# Editing a minibinder against a Brevundimonas lipoprotein

The target is an ABC-type transport auxiliary lipoprotein family protein from an unclassified Brevundimonas.

Target sequence: MTGASFTRTALKLASAFAVTAALSGCALLSTPDPVQTYRFGGEAPEVVNSAVAARTVAVALRRIDFPEASKGDRILGITGTEAAYIGGARWISPAEVLFNDALEATFASRPDQVRLIGRREVGASTRVLSLDVTTFEARYDYAGAVPTVVISARARMVVLPERSVTSEQVFTVRQPATENRVSSIVAAFDIATRDLNTQLLEWTAGETD

Starting binder: SDPIEPFPPGDEPLYVLIDPPKSREEEEAIRRELRELRERSEKGYKAYLLMVDDDMAAIMFSRGLAREILEIIRRYQ

Modelled complex:
Amino acid sequence: MTGASFTRTALKLASAFAVTAALSGCALLSTPDPVQTYRFGGEAPEVVNSAVAARTVAVALRRIDFPEASKGDRILGITGTEAAYIGGARWISPAEVLFNDALEATFASRPDQVRLIGRREVGASTRVLSLDVTTFEARYDYAGAVPTVVISARARMVVLPERSVTSEQVFTVRQPATENRVSSIVAAFDIATRDLNTQLLEWTAGETD
Amino acid sequence: SDPIEPFPPGDEPLYVLIDPPKSREEEEAIRRELRELRERSEKGYKAYLLMVDDDMAAIMFSRGLAREILEIIRRYQ
Repeated sequence: MTGASFTRTALKLASAFAVTAALSGCALLSTPDPVQTYRFGGEAPEVVNSAVAARTVAVALRRIDFPEASKGDRILGITGTEAAYIGGARWISPAEVLFNDALEATFASRPDQVRLIGRREVGASTRVLSLDVTTFEARYDYAGAVPTVVISARARMVVLPERSVTSEQVFTVRQPATENRVSSIVAAFDIATRDLNTQLLEWTAGETD
Repeated sequence: SDPIEPFPPGDEPLYVLIDPPKSREEEEAIRRELRELRERSEKGYKAYLLMVDDDMAAIMFSRGLAREILEIIRRYQ
């Protein structure tokens, strides 16, 4: 009695495994559609007045902090309290890398205002720019809406040698996409990033006067 | 750490941004080298390690020590 019952149970379990394995194998044989990659901040602003002014102050840039949910190669969408990544799309590099590159390009376009310096560069600058990006997302009022890209960042100016914060500013940019389509959302991220970086540059220049 | 003393007249501080020392031992080694530079300087040149935060440190120094500071950076960075 026990041996016959065990044998029938084992056969049913083996059959379930075989069906599961076959379905998994079929999924592996099907190739999903390629994920489309995107970039923002790729077009550098035109360089204005490439001569460095004698009074231009160097500012060091600390590593930009980015929200964990947004910093990678996925495009974050937010609807109320729900978070999801936009399907079928990825950034070509982590968003934090694209944002940092766009920021540096914006500053490099105006060497007459502020010169960013990096690690192991020597300068007379007593100032360190710290940027904490707190929001980097496509925001939906409801499922299927045309989203608004929202980027928020807190900037702090730290003065050496005291290492104290002397100025602080929060920047928020809201840029509506033209449609609920990935290409339109990416364009909105591109516009919003340039807008925020331009405001940051102007603020930074005003703090070094 | 050592108190920061005034720089000599006409000696405007320079700054170089570095990664923070990898350990307390490396931090103390850098501080010791900078102290030796200050003590050996006949012109009263200064050099100090500043710990800014978890991502950044700086060396504040007299222009006259630039070669020595670059050598320290090369050894520790």

None of these binders has been made or assayed, so every structure and binding effect is a prediction.

## The binder's sheet

Binder Val16, in the first strand, rests against target Arg120 and Val122, while its neighbor Ile18 grazes target Arg119. What happens with Val16 to Trp and Ile18 to Trp?

Prediction: Binding is reduced. The tryptophans reach only the same partners, so their bulk apparently buys nothing.

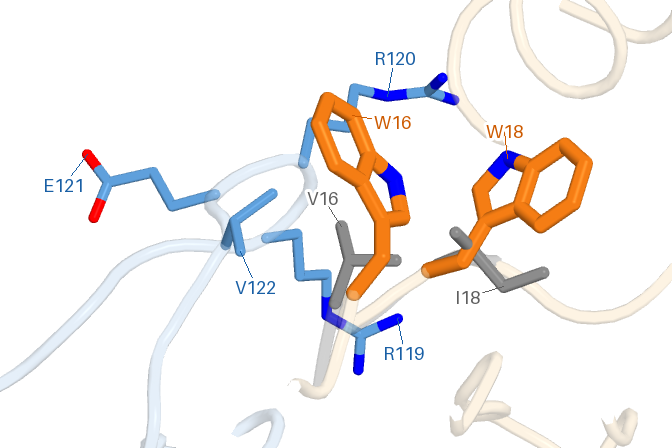
Val16 to Trp and Ile18 to Trp near target Arg119, Arg120 and Val122, with old side chains gray, new ones orange and target residues blue. Each close-up shows one of several predicted models, with close polar atoms joined by dashes; only those that persist from model to model count as bonds in the text.

Third-strand Met56 lies against target Arg62, Arg119 and Val128. How does Met56 to Tyr fare alongside Val16 to Gln?

Prediction: This mutant shows reduced binding. Gln16 hydrogen-bonds to the target backbone, but Tyr56 loses Arg119, and binder Leu17 loses its backbone bond to target Arg120. Disturbed strand pairing may outweigh the new bonds.

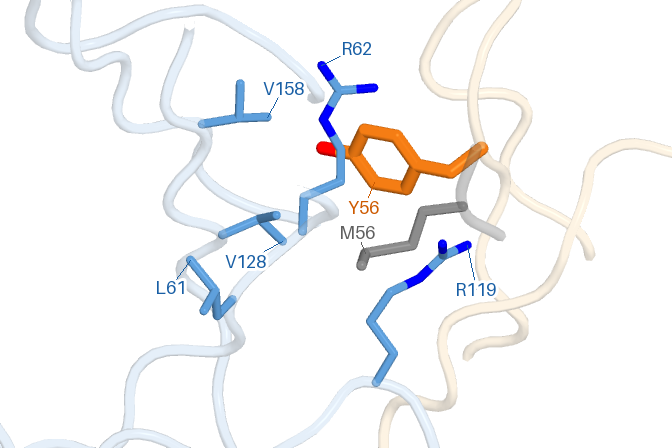
Met56 to Tyr beside target Arg62, Arg119 and Val128.

Met60, also in the third strand, touches target Pro161. What follows from Met60 to Val with Val16 to Thr?

Prediction: Binding is reduced. Thr16 trades its packing for a hydrogen bond to the backbone of target Glu121, and the shorter Val60 falls out of contact. Either loss of nonpolar packing could be responsible.

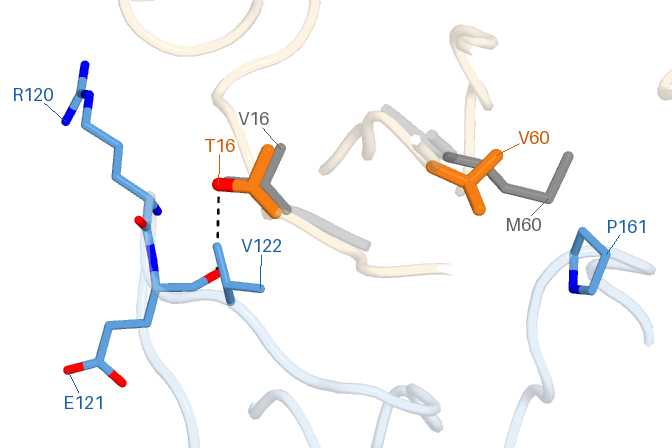
Val16 to Thr and Met60 to Val near target Glu121, Val122 and Pro161.

## The second strand and nearby positions

Second-strand Met51 only brushes target Arg163. What does Met51 to Glu do?

Prediction: Binding is essentially unchanged, and the edit is set aside. Glu51 hydrogen-bonds to Arg163 through its backbone, but its charge finds no salt bridge.

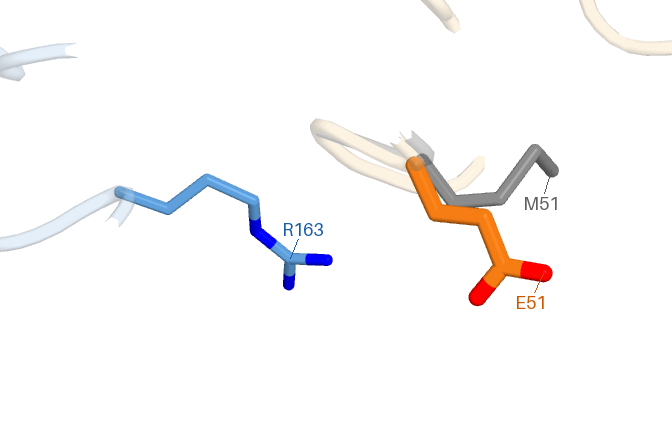
Met51 to Glu beside target Arg163.

Third-strand Phe61 sits against target Val122, and Ile18 is at the margin of target Arg119. What comes of Phe61 to Ile with Ile18 to Lys?

Prediction: Binding is greatly reduced, and no reliable bound arrangement emerges. Removing the ring may cost packing, or lysine may be unwelcome near the target's arginines.

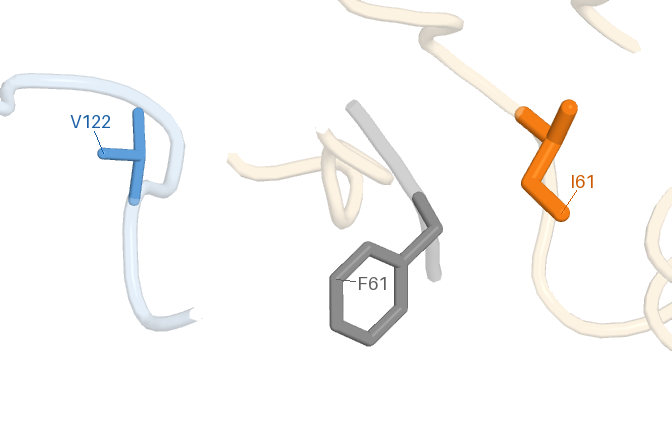
Phe61 to Ile beside target Val122.

Ile73, in the binder's second helix, leans on target Arg120. What if Ile73 to Val accompanies Met51 to Glu?

Prediction: Binding is improved, and this mutant becomes the running best. Val73 still touches Arg120, and Glu51 repeats its backbone bond. Since Glu51 alone made no difference, the gain probably comes from Val73 or the combination, though the contacts do not show how.

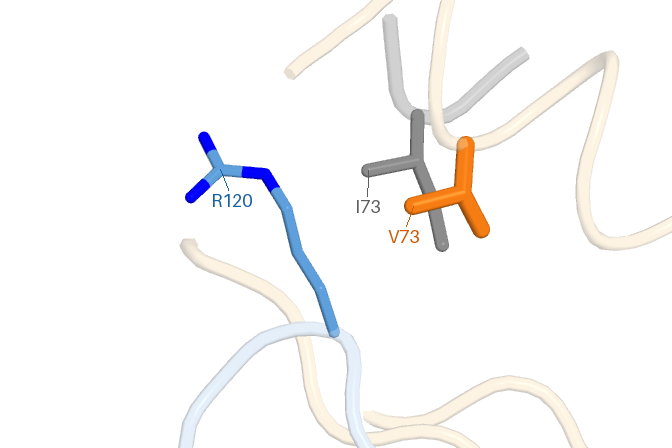
Ile73 to Val beside target Arg120.

## The strands and adjoining loops

First-strand Leu17 contacts target Ile117, Gly118 and Arg119, and pairs its backbone with Arg120 and Glu121. What is the effect of Leu17 to Ala?

Prediction: Binding is about unchanged, so leucine stays. Ala17 gives up the packing but keeps the Arg120 bond, while binder Tyr15 and Leu70 pick up contacts. The leucine side chain seems to contribute little.

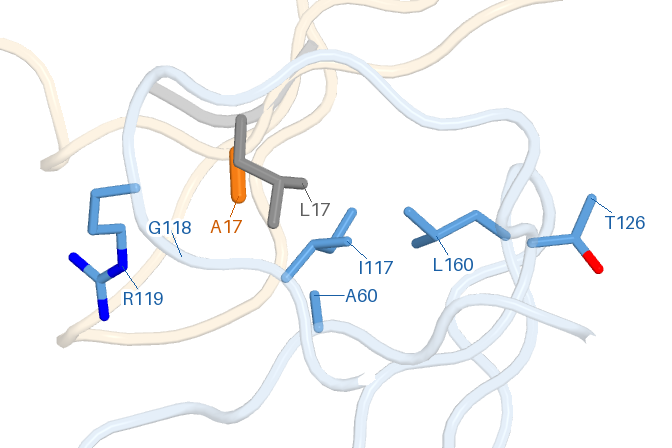
Leu17 to Ala near target Ile117, Gly118 and Arg119.

Asp54, in a binder loop, forms a salt bridge with target Arg62, and third-strand Ala58 skims target Leu160. How do Asp54 to Asn and Ala58 to Gln perform?

Prediction: A large reduction in binding follows. Neutral Asn54 offers Arg62 only a hydrogen bond. Gln58 settles against Leu160, which binder Tyr15 no longer touches. Lost charge pairing and crowding are both plausible causes.

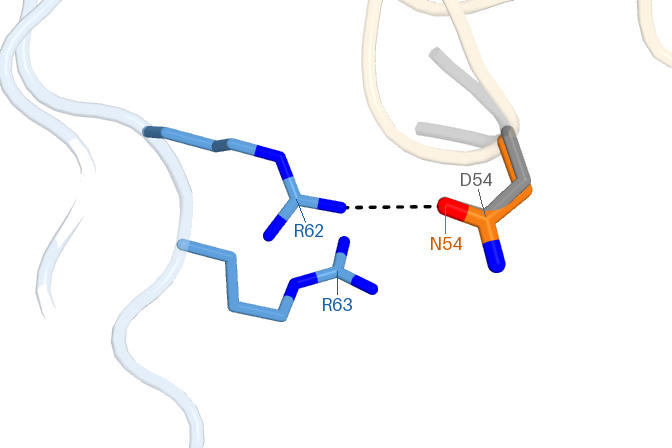
Asp54 to Asn near target Arg62 and Arg63.

Asp19, just past the first strand, makes a salt bridge with target Arg119, a residue Leu17 also touches. What about Leu17 to Phe with Asp19 to Pro?

Prediction: Binding is reduced. Phe17 reaches target Ala60, Val128 and Leu160, but Pro19 cannot form the salt bridge, a loss that may mask any benefit from the ring.

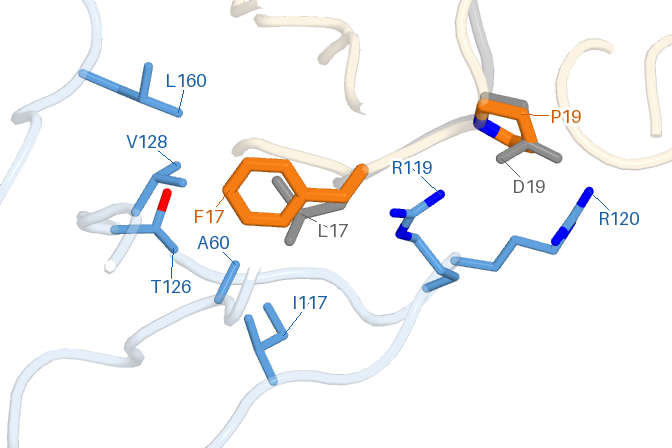
Leu17 to Phe and Asp19 to Pro near target Ala60, Arg119, Val128 and Leu160.

Glu51 bonds to target Arg163 through its backbone. How does Glu51 to Ala compare?

Prediction: The edit leaves binding reduced. The backbone bond survives, although binder Tyr15 and Leu17 shed some contacts. Because methionine and glutamate performed alike, a longer side chain may help indirectly, perhaps by supporting the sheet.

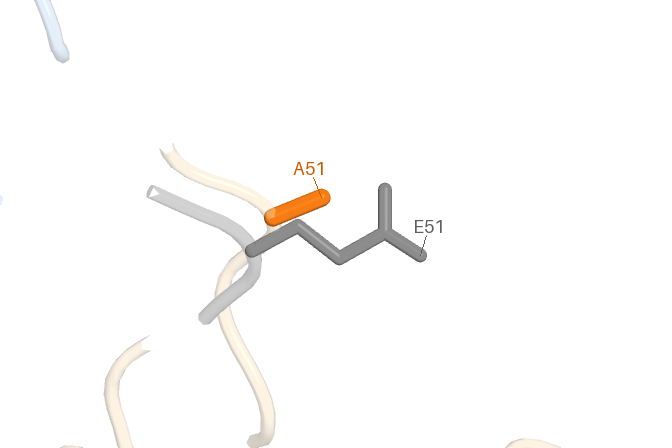
Glu51 to Ala, with no target residue near enough to draw.

Second-strand Leu50 nestles against target Pro161 and Arg163. What results from Leu50 to Lys together with Ile18 to Met, beside target Arg119?

Prediction: Binding is sharply reduced, and the binder has no dependable placement. A positive charge near Arg163 is a reasonable suspect, but Met18 cannot be excluded.

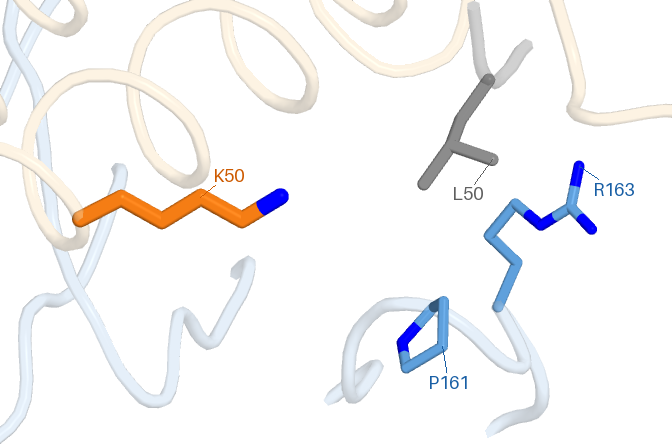
Leu50 to Lys near target Pro161 and Arg163, overlaid on the earlier design's pose.

Neither Lys43, in a binder loop, nor third-strand Ala57 holds a lasting contact with the target. What do Lys43 to Asp and Ala57 to Tyr do?

Prediction: Binding is improved, and both edits enter the running best. Neither new residue engages the target. Binder Asp19 gains a salt bridge to target Arg120 while other contacts lapse, leaving the result unexplained. A more negative binder might suit this arginine-rich site, or Tyr57 might steady the fold.

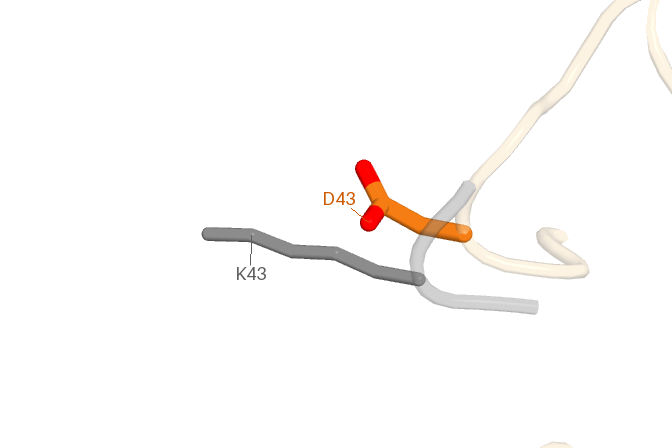
Lys43 to Asp, with no target residue near enough to draw.

## The first and second strands

Val16 still rests on target Arg120 and Val122, and Glu51 now only grazes target Arg163. How does Val16 to Thr fare with Glu51 to Ser?

Prediction: Binding is reduced. Thr16 again exchanges packing for a bond to the target's Glu121 backbone, and Ser51 makes the backbone bond to Arg163. Both edits resemble earlier unfavorable ones, so either may contribute.

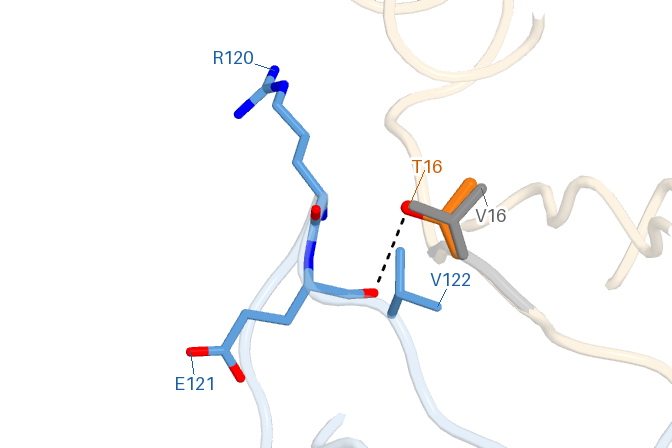
Val16 to Thr near target Arg120, Glu121 and Val122.

First-strand Tyr15 pairs its backbone with target Gly123 and covers Thr126, Leu160 and Pro161, the last shared with binder Leu50. What happens with Tyr15 to Thr and Leu50 to Gln?

Prediction: Reduced binding is the result. Gln50 keeps leucine's partners and adds a hydrogen bond to the Pro161 backbone. Thr15 retains only the backbone pairing, making the missing ring the likelier cause.

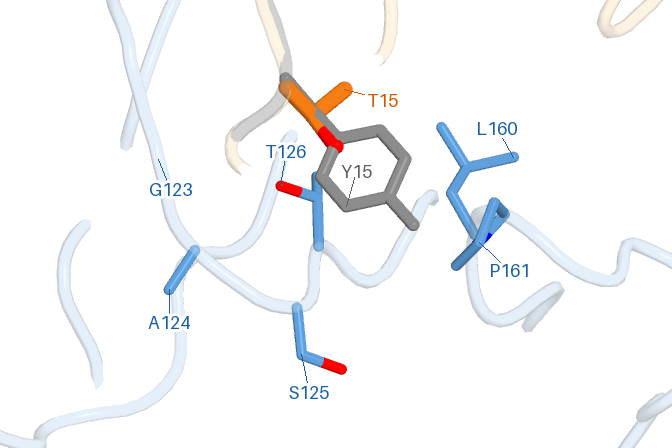
Tyr15 to Thr near target Gly123, Thr126, Leu160 and Pro161.

First-strand Leu14 lies across target Val122 and Ala124. What follows from Leu14 to Lys with Glu51 to Gln, beside target Arg163?

Prediction: Binding is reduced substantially. Gln51 makes the familiar backbone bond, but Lys14 hardly meets the target, and binder Asp54 loses its salt bridge to target Arg62. Lost nonpolar cover and added positive charge may both matter.

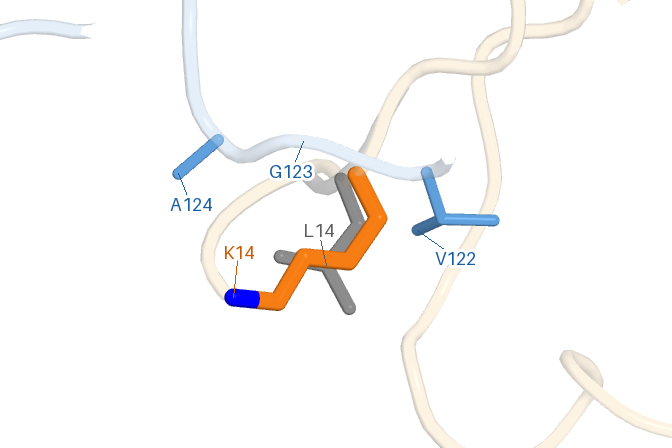
Leu14 to Lys near target Val122, Gly123 and Ala124.

Leu14 and Tyr15 together span the target from Val122 to Thr126, with the ring also reaching Leu160. What about Leu14 to Ala and Tyr15 to Arg?

Prediction: Binding is strongly reduced. Ala14 makes only faint contact. Arg15 turns toward target Ala60 and bonds to the Arg119 and Glu121 backbones, and binder Leu17 shifts its strand pairing. The new bonds seem a poor substitute for the lost packing.

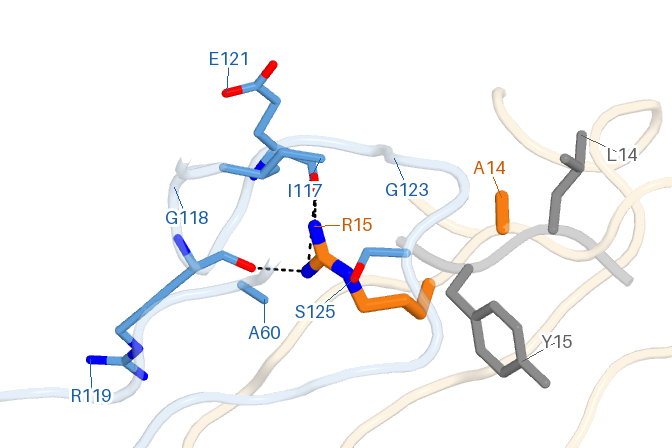
Leu14 to Ala and Tyr15 to Arg near target Ala60, Arg119, Glu121 and Gly123.

Leu17 now touches target Ala60, Ile117 and Arg119, with a backbone bond to Arg120. What does Leu17 to Tyr do?

Prediction: Binding is improved, making this mutant the running best. Tyr17 keeps the backbone bond, fits among target Ala60, Ile117, Val128 and Leu160, and hydrogen-bonds to the Ser125 backbone. It probably fills a hollow that leucine and alanine underuse. Phenylalanine reached much the same place, but lacked the hydroxyl and came with Pro19.

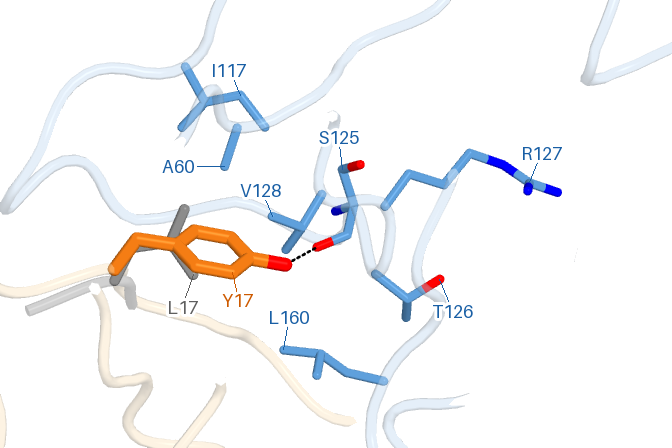
Leu17 to Tyr among target Ala60, Ile117, Ser125, Val128 and Leu160.

## The whole interface

The best design overall carries Leu17 to Tyr, Lys43 to Asp, Met51 to Glu, Ala57 to Tyr and Ile73 to Val. Its predicted binding is greatly improved over the start, and its interface is modelled with confidence.

Final binder: SDPIEPFPPGDEPLYVYIDPPKSREEEEAIRRELRELRERSEDGYKAYLLEVDDDMYAIMFSRGLAREILEIVRRYQ

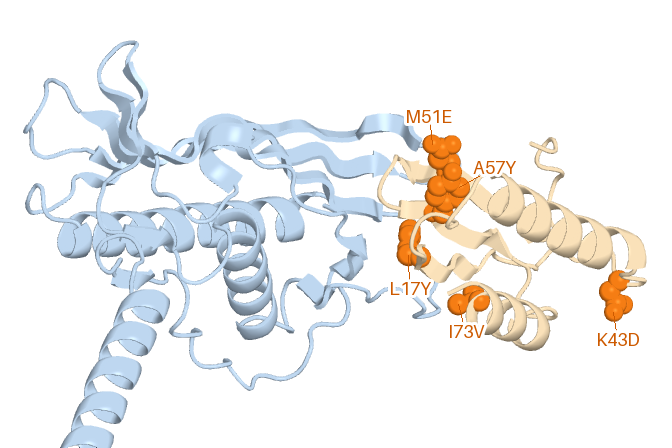
The final complex, with the target pale blue, the binder pale orange and the side chains that differ from the start as orange spheres.

The predictions favor a first strand that pairs with target Arg120 and Gly123, with nonpolar Leu14 and Val16 around target Val122 and tyrosines at binder positions 15 and 17 reaching target Leu160. Binder Leu50, Met56, Met60 and Phe61 extend the nonpolar cover, and valine suffices at 73. Acidic binder residues at 19 and 53 to 55 complement target Arg62, Arg63 and Arg119, while position 51 prefers glutamate to alanine.

The predictions disfavor adding positive charge at the interface, removing its salt bridges, trading nonpolar packing for hydrogen bonds, and placing tryptophans at 16 and 18. These warnings come from paired edits, so the case for tyrosine at 17, which was changed alone, is firmer than any of them.